An antibody Fv against a UPF0033 domain from Tissierellia

The surface this antibody covers, on a UPF0033 domain-containing protein from Tissierellia, is a patch of strands and adjoining loops. One loop near the N-terminus presents arginine, glycine, tyrosine and serine, while another stretch is rich in glutamate and aspartate.

Target sequence: MKTIDARGYSCPEPVLMTRRGIADAADSLTVLCDTEVSKENVSRFLKDAGYTVEAREIEDYFEILAERKG

Starting Fv: VH: EVQLVQSGAEVKKPGESLKISCKGSGYSYRSLKISWVRQMPGKGLEWMGFIDAYYNSINYAPSFQGQVTISADKSISTAYLQWSSLKASDTAMYYCARRGGRKVYPSFESWGQGTLVTVSS VL: DIQMTQSPSSLSASVGDRVTITCRASQSINSYLAWYQQKPGKAPKLLIYAASNLLSGVPSRFSGSGSGTDFTLTISSLQPEDFATYYCQQGYSRPWTFGQGTKVEIK

In silico complex, binder last:
Amino acid sequence: MKTIDARGYSCPEPVLMTRRGIADAADSLTVLCDTEVSKENVSRFLKDAGYTVEAREIEDYFEILAERKG
Amino acid sequence: EVQLVQSGAEVKKPGESLKISCKGSGYSYRSLKISWVRQMPGKGLEWMGFIDAYYNSINYAPSFQGQVTISADKSISTAYLQWSSLKASDTAMYYCARRGGRKVYPSFESWGQGTLVTVSS
Amino acid sequence: DIQMTQSPSSLSASVGDRVTITCRASQSINSYLAWYQQKPGKAPKLLIYAASNLLSGVPSRFSGSGSGTDFTLTISSLQPEDFATYYCQQGYSRPWTFGQGTKVEIK
Repeated sequence: MKTIDARGYSCPEPVLMTRRGIADAADSLTVLCDTEVSKENVSRFLKDAGYTVEAREIEDYFEILAERKG
Repeated sequence: EVQLVQSGAEVKKPGESLKISCKGSGYSYRSLKISWVRQMPGKGLEWMGFIDAYYNSINYAPSFQGQVTISADKSISTAYLQWSSLKASDTAMYYCARRGGRKVYPSFESWGQGTLVTVSS
Repeated sequence: DIQMTQSPSSLSASVGDRVTITCRASQSINSYLAWYQQKPGKAPKLLIYAASNLLSGVPSRFSGSGSGTDFTLTISSLQPEDFATYYCQQGYSRPWTFGQGTKVEIK
């Protein structure tokens, strides 16, 4: 499972990190981010890139789990 | 009741290796996230990087990338800062610190007591 | 990297004085600004997060204001225990950076 840790970054960096992280067509990944805005933007980017996405709120951050469709 | 307890002061010579520790308690295992902060004598604070032991995620400030190694042992809730070959310029106070809760902002609510590292010939 | 510049670098004040310390960021950091107090030989202590929110247990004489690039820490009536060095820190984007510090000394 690939993990992209974007905590400590503000937009647009979490989306850019995620884009770089899926360049090798990873089957699944986890993205970590600090803000609601980053969670929404990363989730939208991953959905548009062909992933199913589940995001959840942990104590002090958001965890986004993504798996490639099909 | 988050507590961060660091290893004791070190006096070393240039070229020697060193590994200092920061043991945390009072938070869940998913929350073992530790930053290291350097303070050179008479100077301000510098964030060096952080580790999240749950995800095995290690992230360095650019100026410290390749200069130190940050690691952790999740089984004993301990983070480490390590040098393979110390320099006199590594003389400093080193703090471990932990971010506060979801107050939205990266701020360090919990700090260890500091580990003074002195490197001299 | 986002540079944080504090002013003044040091100041001398008497008990009871109103003290103002400023912090300027090299780019907008919204309200992602924290203030710390540090006494010699001790770890920094968080006072204010998100520019203006006082941490529980911190005396009400401390206050913070600002957003964007310009921020202020104010101590309304300086007490003997407030003689220390104060640091601002941006949490907007990594690497998280601190101001160079403001030393508050006894006049």

Residues are numbered sequentially along each chain, not by an antibody scheme. All structures and binding changes here are computational predictions, not observations.

At the start, the heavy chain reaches from target Asp5 and Arg7 to the acidic stretch between Glu57 and Glu63, while light-chain CDR3 lies along target Gly8, Tyr9 and Ser10. Each trial is built on and compared with the best design so far, called the reference.

Trial 1 makes heavy-chain Lys33→Ser/Arg102→Lys and light-chain Arg94→Met, and predicted binding is about on par with the reference. The heavy-chain swaps give up salt bridges to target Asp60 and Glu57, although the serine hydrogen-bonds to Asp60. Light-chain Met94 loses hydrogen bonds to target Arg7 and Tyr9 but keeps its packing and the backbone bond to Gly8. New heavy-chain backbone bonds to target Glu59 and Tyr61 may compensate. The starting design stays the reference.

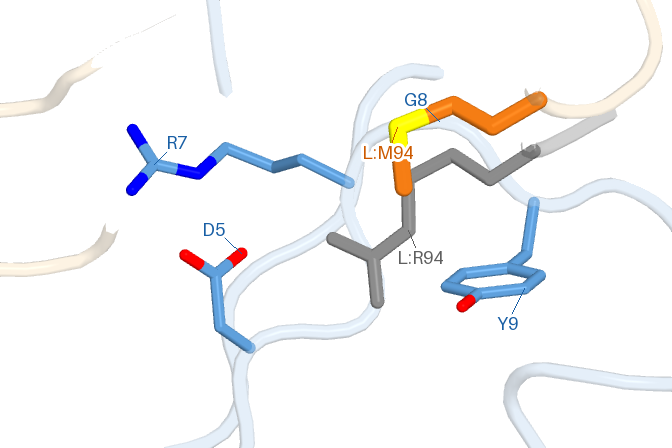
Light-chain Arg94→Met, with the old side chain gray, the new one orange, and target Asp5, Arg7, Gly8 and Tyr9 blue. These views use one predicted model apiece and draw its polar contacts as dashes; the text follows the consensus of the predictions, so the two can differ.

Trial 2 makes heavy-chain Ser57→Thr and light-chain Ser93→Asn/Arg94→Leu, and computed affinity improves. Light-chain Asn93 rests against target Tyr9 and hydrogen-bonds to the Ser10 backbone, which serine only grazed. Light-chain Leu94 preserves the packing and the backbone bond to target Gly8, and heavy-chain Thr57 holds target Asp5 as before. The asparagine is a plausible contributor, though this trial cannot separate the swaps. All three are carried forward.

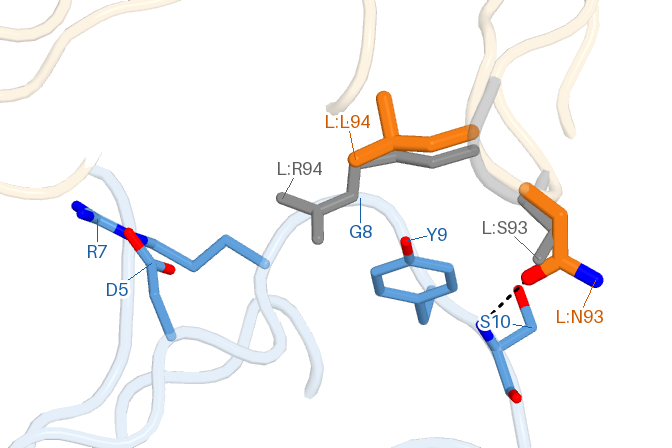
Light-chain Ser93→Asn/Arg94→Leu beside target Arg7, Gly8, Tyr9 and Ser10.

In trial 3, after heavy-chain Asp52→His/Tyr55→Phe and light-chain Tyr32→Ile, modelled binding deteriorates sharply. The variant cannot be placed reliably, so only the old contacts guide us. Histidine lacks the negative charge that heavy-chain Asp52 offers target Arg7, and phenylalanine lacks the hydroxyl of heavy-chain Tyr55, which hydrogen-bonds to target Tyr61 and Glu63. Either loss could matter, whereas light-chain Tyr32 is marginal to the interface.

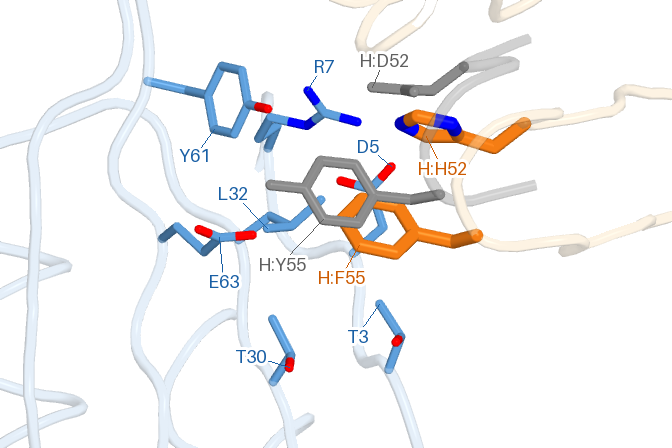
Heavy-chain Asp52→His/Tyr55→Phe with target Arg7, Leu32, Tyr61 and Glu63.

For trial 4, heavy-chain Arg30→Asn/Asp52→His and light-chain Asn93→Leu, predicted binding strength is far below the reference. Again there is no trustworthy pose. The swaps remove the charged partners of target Glu63 and Arg7, along with the amide next to the target Ser10 backbone, so lost polar pairing is a likely cause.

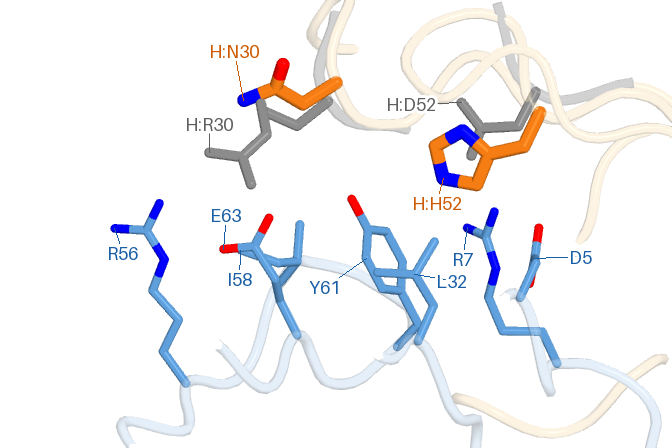
Heavy-chain Arg30→Asn/Asp52→His, laid onto the earlier design's pose, near target Arg7, Ile58, Tyr61 and Glu63.

The trial 5 variant, heavy-chain Tyr55→Arg/Gly101→Ser with light-chain Tyr92→Ile, shows much poorer computed binding, and its placement is uncertain. In the reference, heavy-chain Tyr55 lies across target Thr3, Leu32 and Tyr61, a surface that probably suits a ring better than a flexible cation. Light-chain Tyr92 sits against target Ser10, and heavy-chain Gly101 skims the acidic loop, so the blame may be shared.

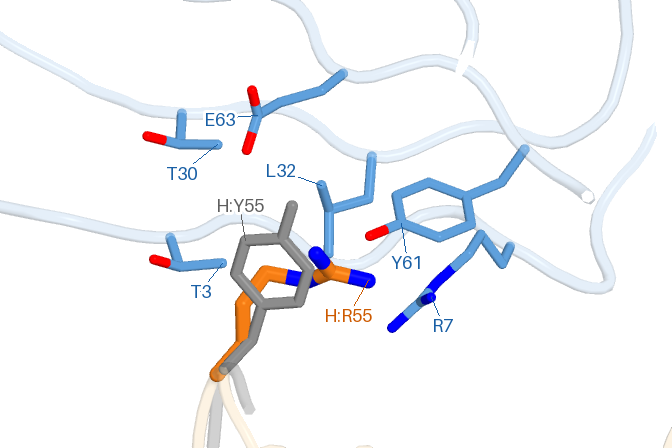
Heavy-chain Tyr55→Arg, superimposed on the earlier design's pose, with target Thr3, Leu32, Tyr61 and Glu63.

Trial 6 is heavy-chain Arg102→Lys alone, and the binder is expected to hold about as tightly as the reference. The arginine has no stable contact in this background. Lysine lies against target Glu57, Asp60 and Phe62, forms a salt bridge with Glu57 and bonds to the Ile58 backbone. These added contacts bring no clear gain, and the swap is not kept.

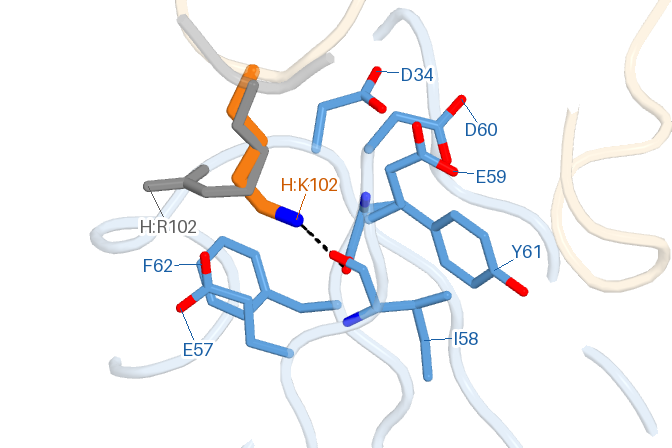
Heavy-chain Arg102→Lys among target Glu57, Ile58, Asp60 and Phe62.

Trial 7 makes heavy-chain Ser28→Tyr/Gly100→Pro/Gly101→Ser, and predicted affinity worsens. The original residues only brush target Glu59 or Asp60, and the variant has no dependable pose, so contacts explain little. Replacing both glycines may restrict the shapes heavy-chain CDR3 can adopt.

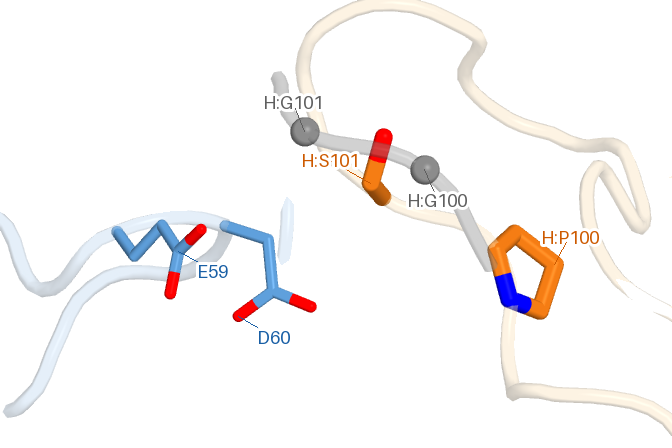
Heavy-chain Gly100→Pro/Gly101→Ser next to target Glu59 and Asp60.

In trial 8, after heavy-chain Tyr105→Lys and light-chain Asn30→Ser/Asn93→Ser, modelled binding deteriorates. The new geometry is uncertain. Of the replaced residues, only light-chain Asn93 steadily engages the target, at Tyr9 and Ser10, which makes it the natural suspect.

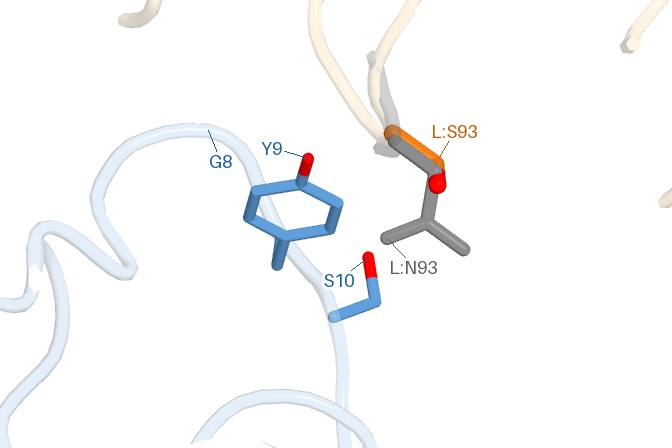
Light-chain Asn93→Ser beside target Gly8, Tyr9 and Ser10.

For trial 9, heavy-chain Ser31→Val/Arg99→Ser and light-chain Tyr32→Phe, computed binding strength is lower than for the reference. Heavy-chain Val31 touches target Glu59 but cannot reproduce serine's hydrogen bonds to Glu59 and Asp60. Heavy-chain Ser99 loses the salt bridge to target Asp34, and light-chain Phe32 makes no lasting contact. Taking partners from these carboxylates probably accounts for the decline.

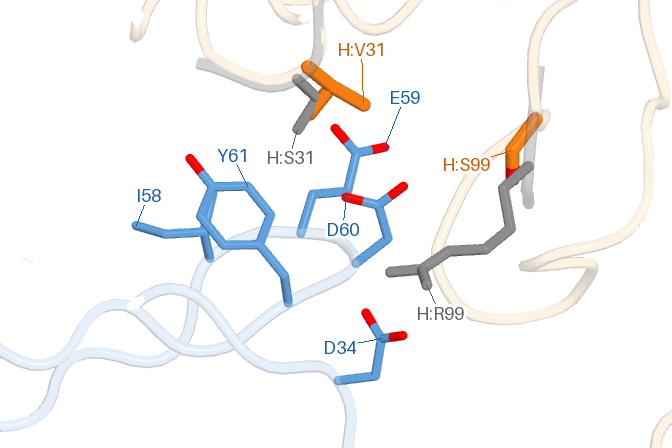
Heavy-chain Ser31→Val/Arg99→Ser with target Asp34, Glu59 and Asp60.

The trial 10 variant, light-chain Asn93→Ser alone, shows poorer predicted binding. This isolates a swap from trial 8 and reverses one from trial 2, so the asparagine itself matters. Although the pose is unresolved, serine is presumably too short to both lean on target Tyr9 and bond to the Ser10 backbone.

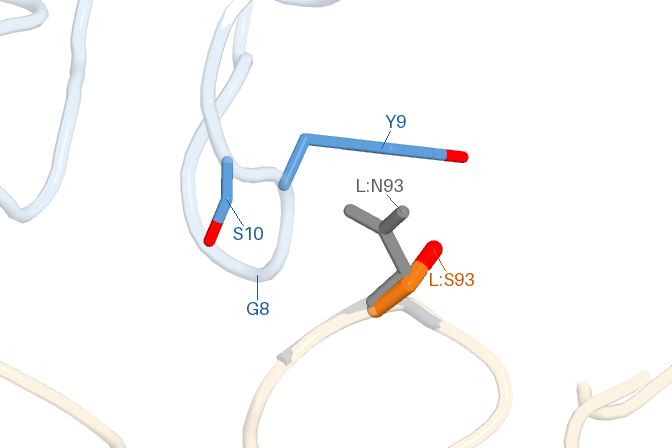
Light-chain Asn93→Ser at the target loop of Gly8, Tyr9 and Ser10.

Trial 11 is heavy-chain Pro106→Arg, and the binder is predicted to be far tighter than the reference. Proline makes no consistent contact, but arginine lies against target Gly8, hydrogen-bonds to Ser10 and the Tyr9 backbone, and forms a salt bridge with Asp34. Its length and branched, charged tip seem well suited to joining these two target loops. Heavy-chain Arg99 gives up its own bridge to target Asp34 and now sits near the like-charged target Arg7, while heavy-chain Lys33 gains bridges to target Glu59 and Asp60. This becomes the reference.

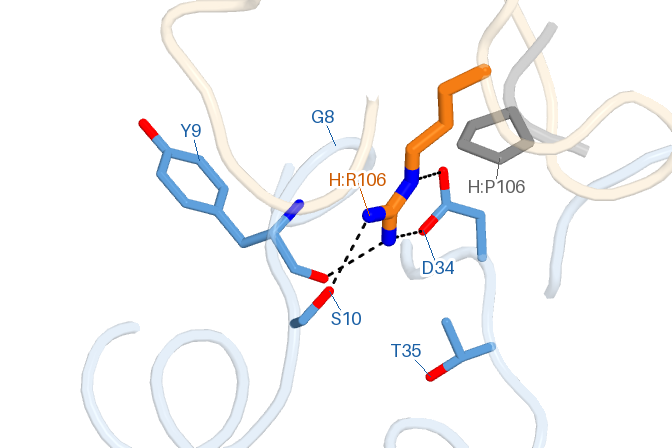
Heavy-chain Pro106→Arg with target Gly8, Tyr9, Ser10 and Asp34.

Trial 12 makes heavy-chain Arg102→Lys in this new background, and computed affinity worsens. Here the arginine is well engaged, unlike in trial 6. Lysine keeps the salt bridge to target Glu57 but loses the contact with Asp34 and the backbone-to-backbone bond with Asp60. The same swap apparently costs more when there is more to disturb.

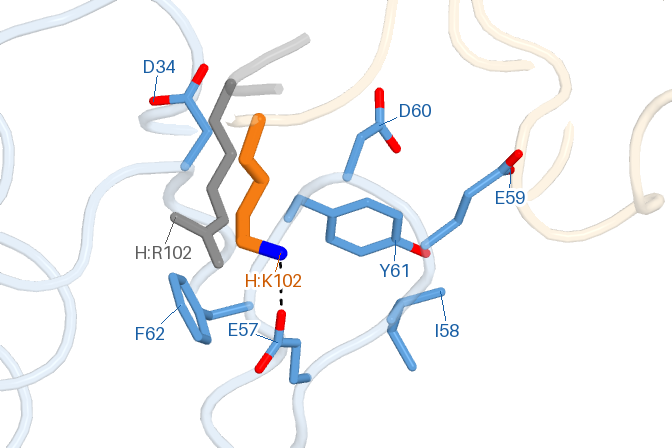
Heavy-chain Arg102→Lys near target Asp34, Glu57, Asp60 and Phe62.

In trial 13, after heavy-chain Ile58→Thr, modelled binding deteriorates. Neither side chain has a persistent target contact, so there is no direct explanation. Among other shifts, heavy-chain Lys33 loses its bridges to target Glu59 and Asp60, hinting at an indirect effect on how the loops sit.

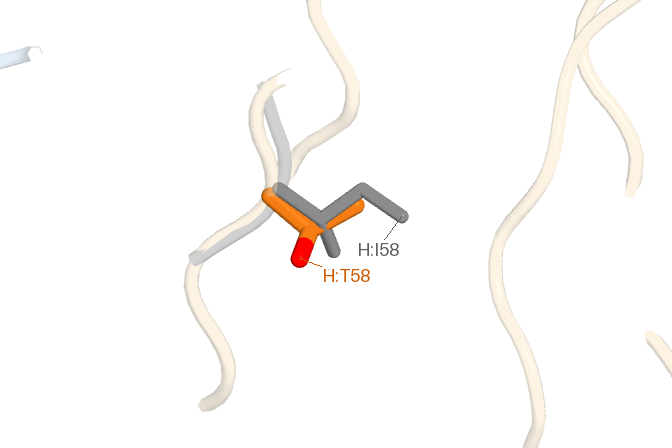
Heavy-chain Ile58→Thr, with no target residue close enough to draw.

For trial 14, heavy-chain Ser31→Gly/Lys33→Arg/Arg102→Ser, predicted binding strength falls below the reference. Glycine drops the hydrogen bond to target Glu59. Heavy-chain Arg33 stays near target Arg7 without bridging to Glu59 or Asp60, so conserving the charge does not conserve the pairing. Heavy-chain Ser102 still touches target Asp60 but loses the backbone bond there and the bridge to Glu57. Together these likely loosen the hold on the acidic stretch.

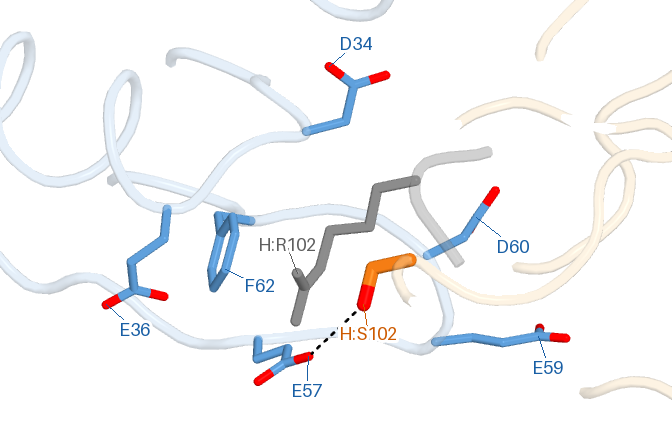
Heavy-chain Arg102→Ser with target Asp34, Glu57, Asp60 and Phe62.

The trial 15 variant, heavy-chain Tyr55→Phe with light-chain Tyr32→Val/Asn93→Phe, shows much poorer computed binding. Heavy-chain Phe55 keeps the ring packing but loses the hydrogen bonds to target Tyr61 and Glu63. Light-chain Phe93 trades its bond to the target Ser10 backbone for packing against Tyr9, Ser10 and Glu13, and light-chain Val32 makes no regular contact. Nonpolar contact seems a poor substitute for these hydrogen bonds, though no swap is isolated.

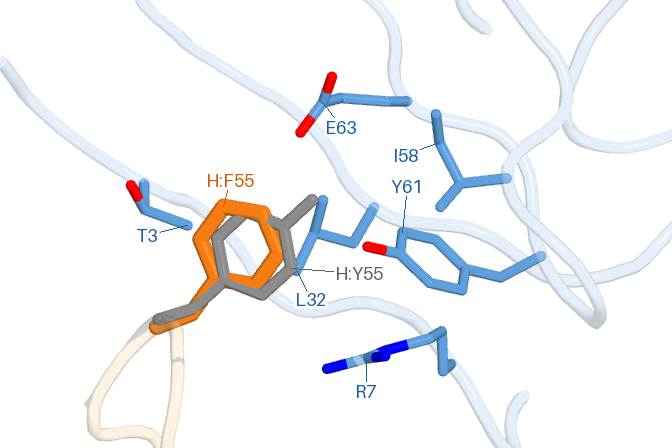
Heavy-chain Tyr55→Phe against target Thr3, Leu32, Tyr61 and Glu63.

Trial 16 is heavy-chain Lys103→Asp, and the binder is expected to be looser than the reference. Lysine bonds to the backbone of target Glu59 and rests on Asp60, and aspartate does neither. A short, negative side chain is probably both out of reach and repelled by this acidic loop.

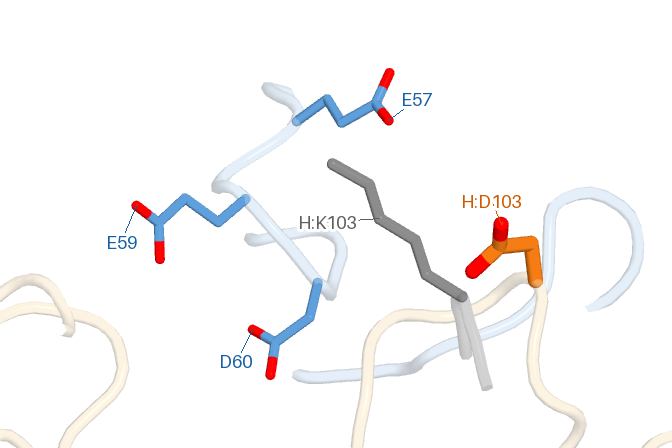
Heavy-chain Lys103→Asp near target Glu57, Glu59 and Asp60.

Trial 17 makes light-chain Tyr92→Phe/Asn93→Ser/Leu94→Pro, and predicted affinity worsens greatly. The phenylalanine retains tyrosine's contacts with target Ser10, but the serine, already unfavorable in trial 10, loses its bond to that residue's backbone. The proline still lies against target Gly8 and Tyr9 but forfeits the backbone bond to Gly8, as one might expect of a residue with no amide hydrogen. These missing bonds are the likeliest cause.

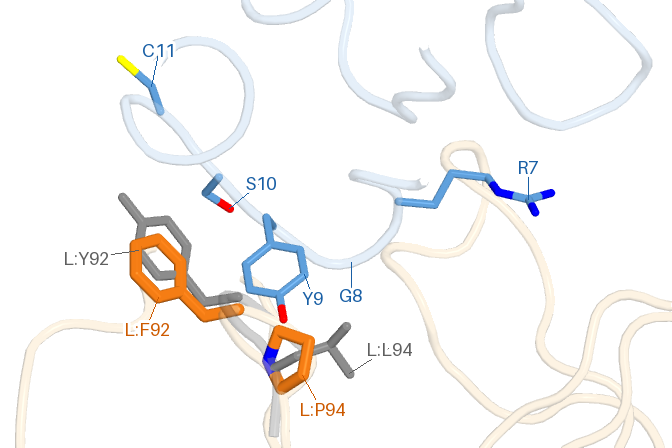
Light-chain Tyr92→Phe/Leu94→Pro along target Gly8, Tyr9 and Ser10.

In trial 18, after heavy-chain Arg99→Trp/Arg102→Lys and light-chain Trp96→Phe, modelled binding improves. Heavy-chain Trp99 replaces a positive charge beside target Arg7 with a ring that covers Arg7 and Gly8. Heavy-chain Lys102 keeps the bridge to target Glu57 and, unlike in trial 12, the backbone bond to Asp60. Light-chain Phe96 still meets target Gly8, and the heavy-chain Gly101 backbone gains a bond to target Asp60. Relief of repulsion is an attractive explanation, but the tryptophan is not tested alone. All three swaps are kept.

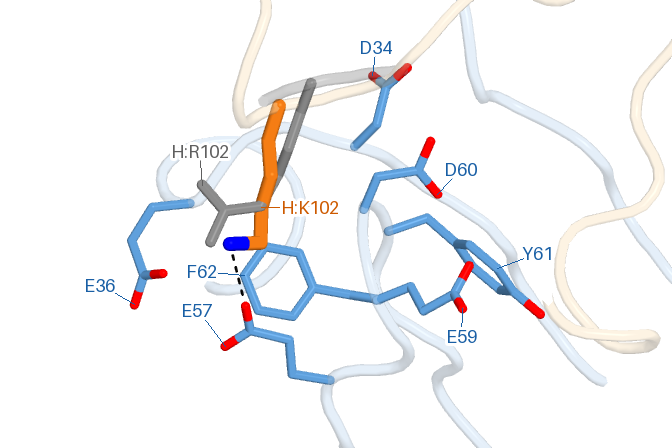
Heavy-chain Arg102→Lys beside target Glu57, Asp60 and Phe62.

The trial 18 design is the best of the run and is predicted to bind far better than the start. It carries heavy-chain Ser57→Thr/Arg99→Trp/Arg102→Lys/Pro106→Arg and light-chain Ser93→Asn/Arg94→Leu/Trp96→Phe.

Final Fv: VH: EVQLVQSGAEVKKPGESLKISCKGSGYSYRSLKISWVRQMPGKGLEWMGFIDAYYNTINYAPSFQGQVTISADKSISTAYLQWSSLKASDTAMYYCARWGGKKVYRSFESWGQGTLVTVSS VL: DIQMTQSPSSLSASVGDRVTITCRASQSINSYLAWYQQKPGKAPKLLIYAASNLLSGVPSRFSGSGSGTDFTLTISSLQPEDFATYYCQQGYNLPFTFGQGTKVEIK

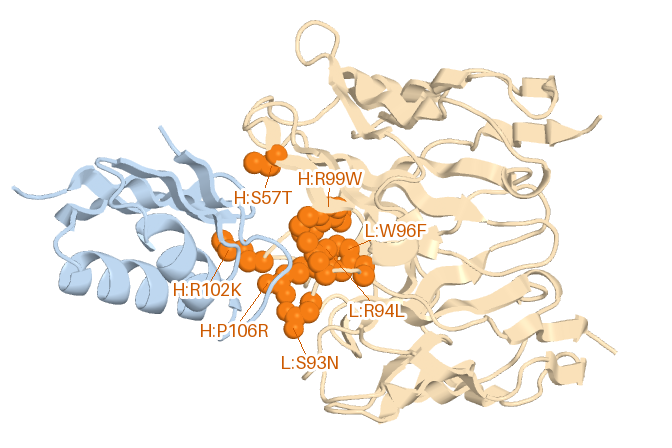
The whole final complex, with the target pale blue, the binder pale orange, and side chains that differ from the start as orange spheres.

The predictions favor a binder that hydrogen-bonds to the backbone of the target's Gly8 to Ser10 loop while pairing with the nearby acids. The clearest evidence supports arginine at heavy-chain 106, linking that loop to target Asp34, and asparagine at light-chain 93. Light-chain 94 accommodates arginine, methionine or leucine, all of which keep the backbone bond to target Gly8. Facing the acidic stretch, the favored heavy-chain residues are lysine at 103 and a long cation at 102, where the merit of lysine against arginine depends on its neighbors.

With less certainty, because the swaps come in groups, the predictions favor heavy-chain Arg30, Ser31 and Lys33 against the target's acids, heavy-chain Asp52 opposite target Arg7, and heavy-chain Tyr55 with its hydroxyl intact. An aromatic side chain suits heavy-chain 99 once target Asp34 has another partner. They argue against negative charge facing the acidic loop, nonpolar replacements for hydrogen-bonding side chains, proline at light-chain 94 and loss of the heavy-chain CDR3 glycines. Heavy-chain Ile58 is also best retained, even though it has no steady contact with the target.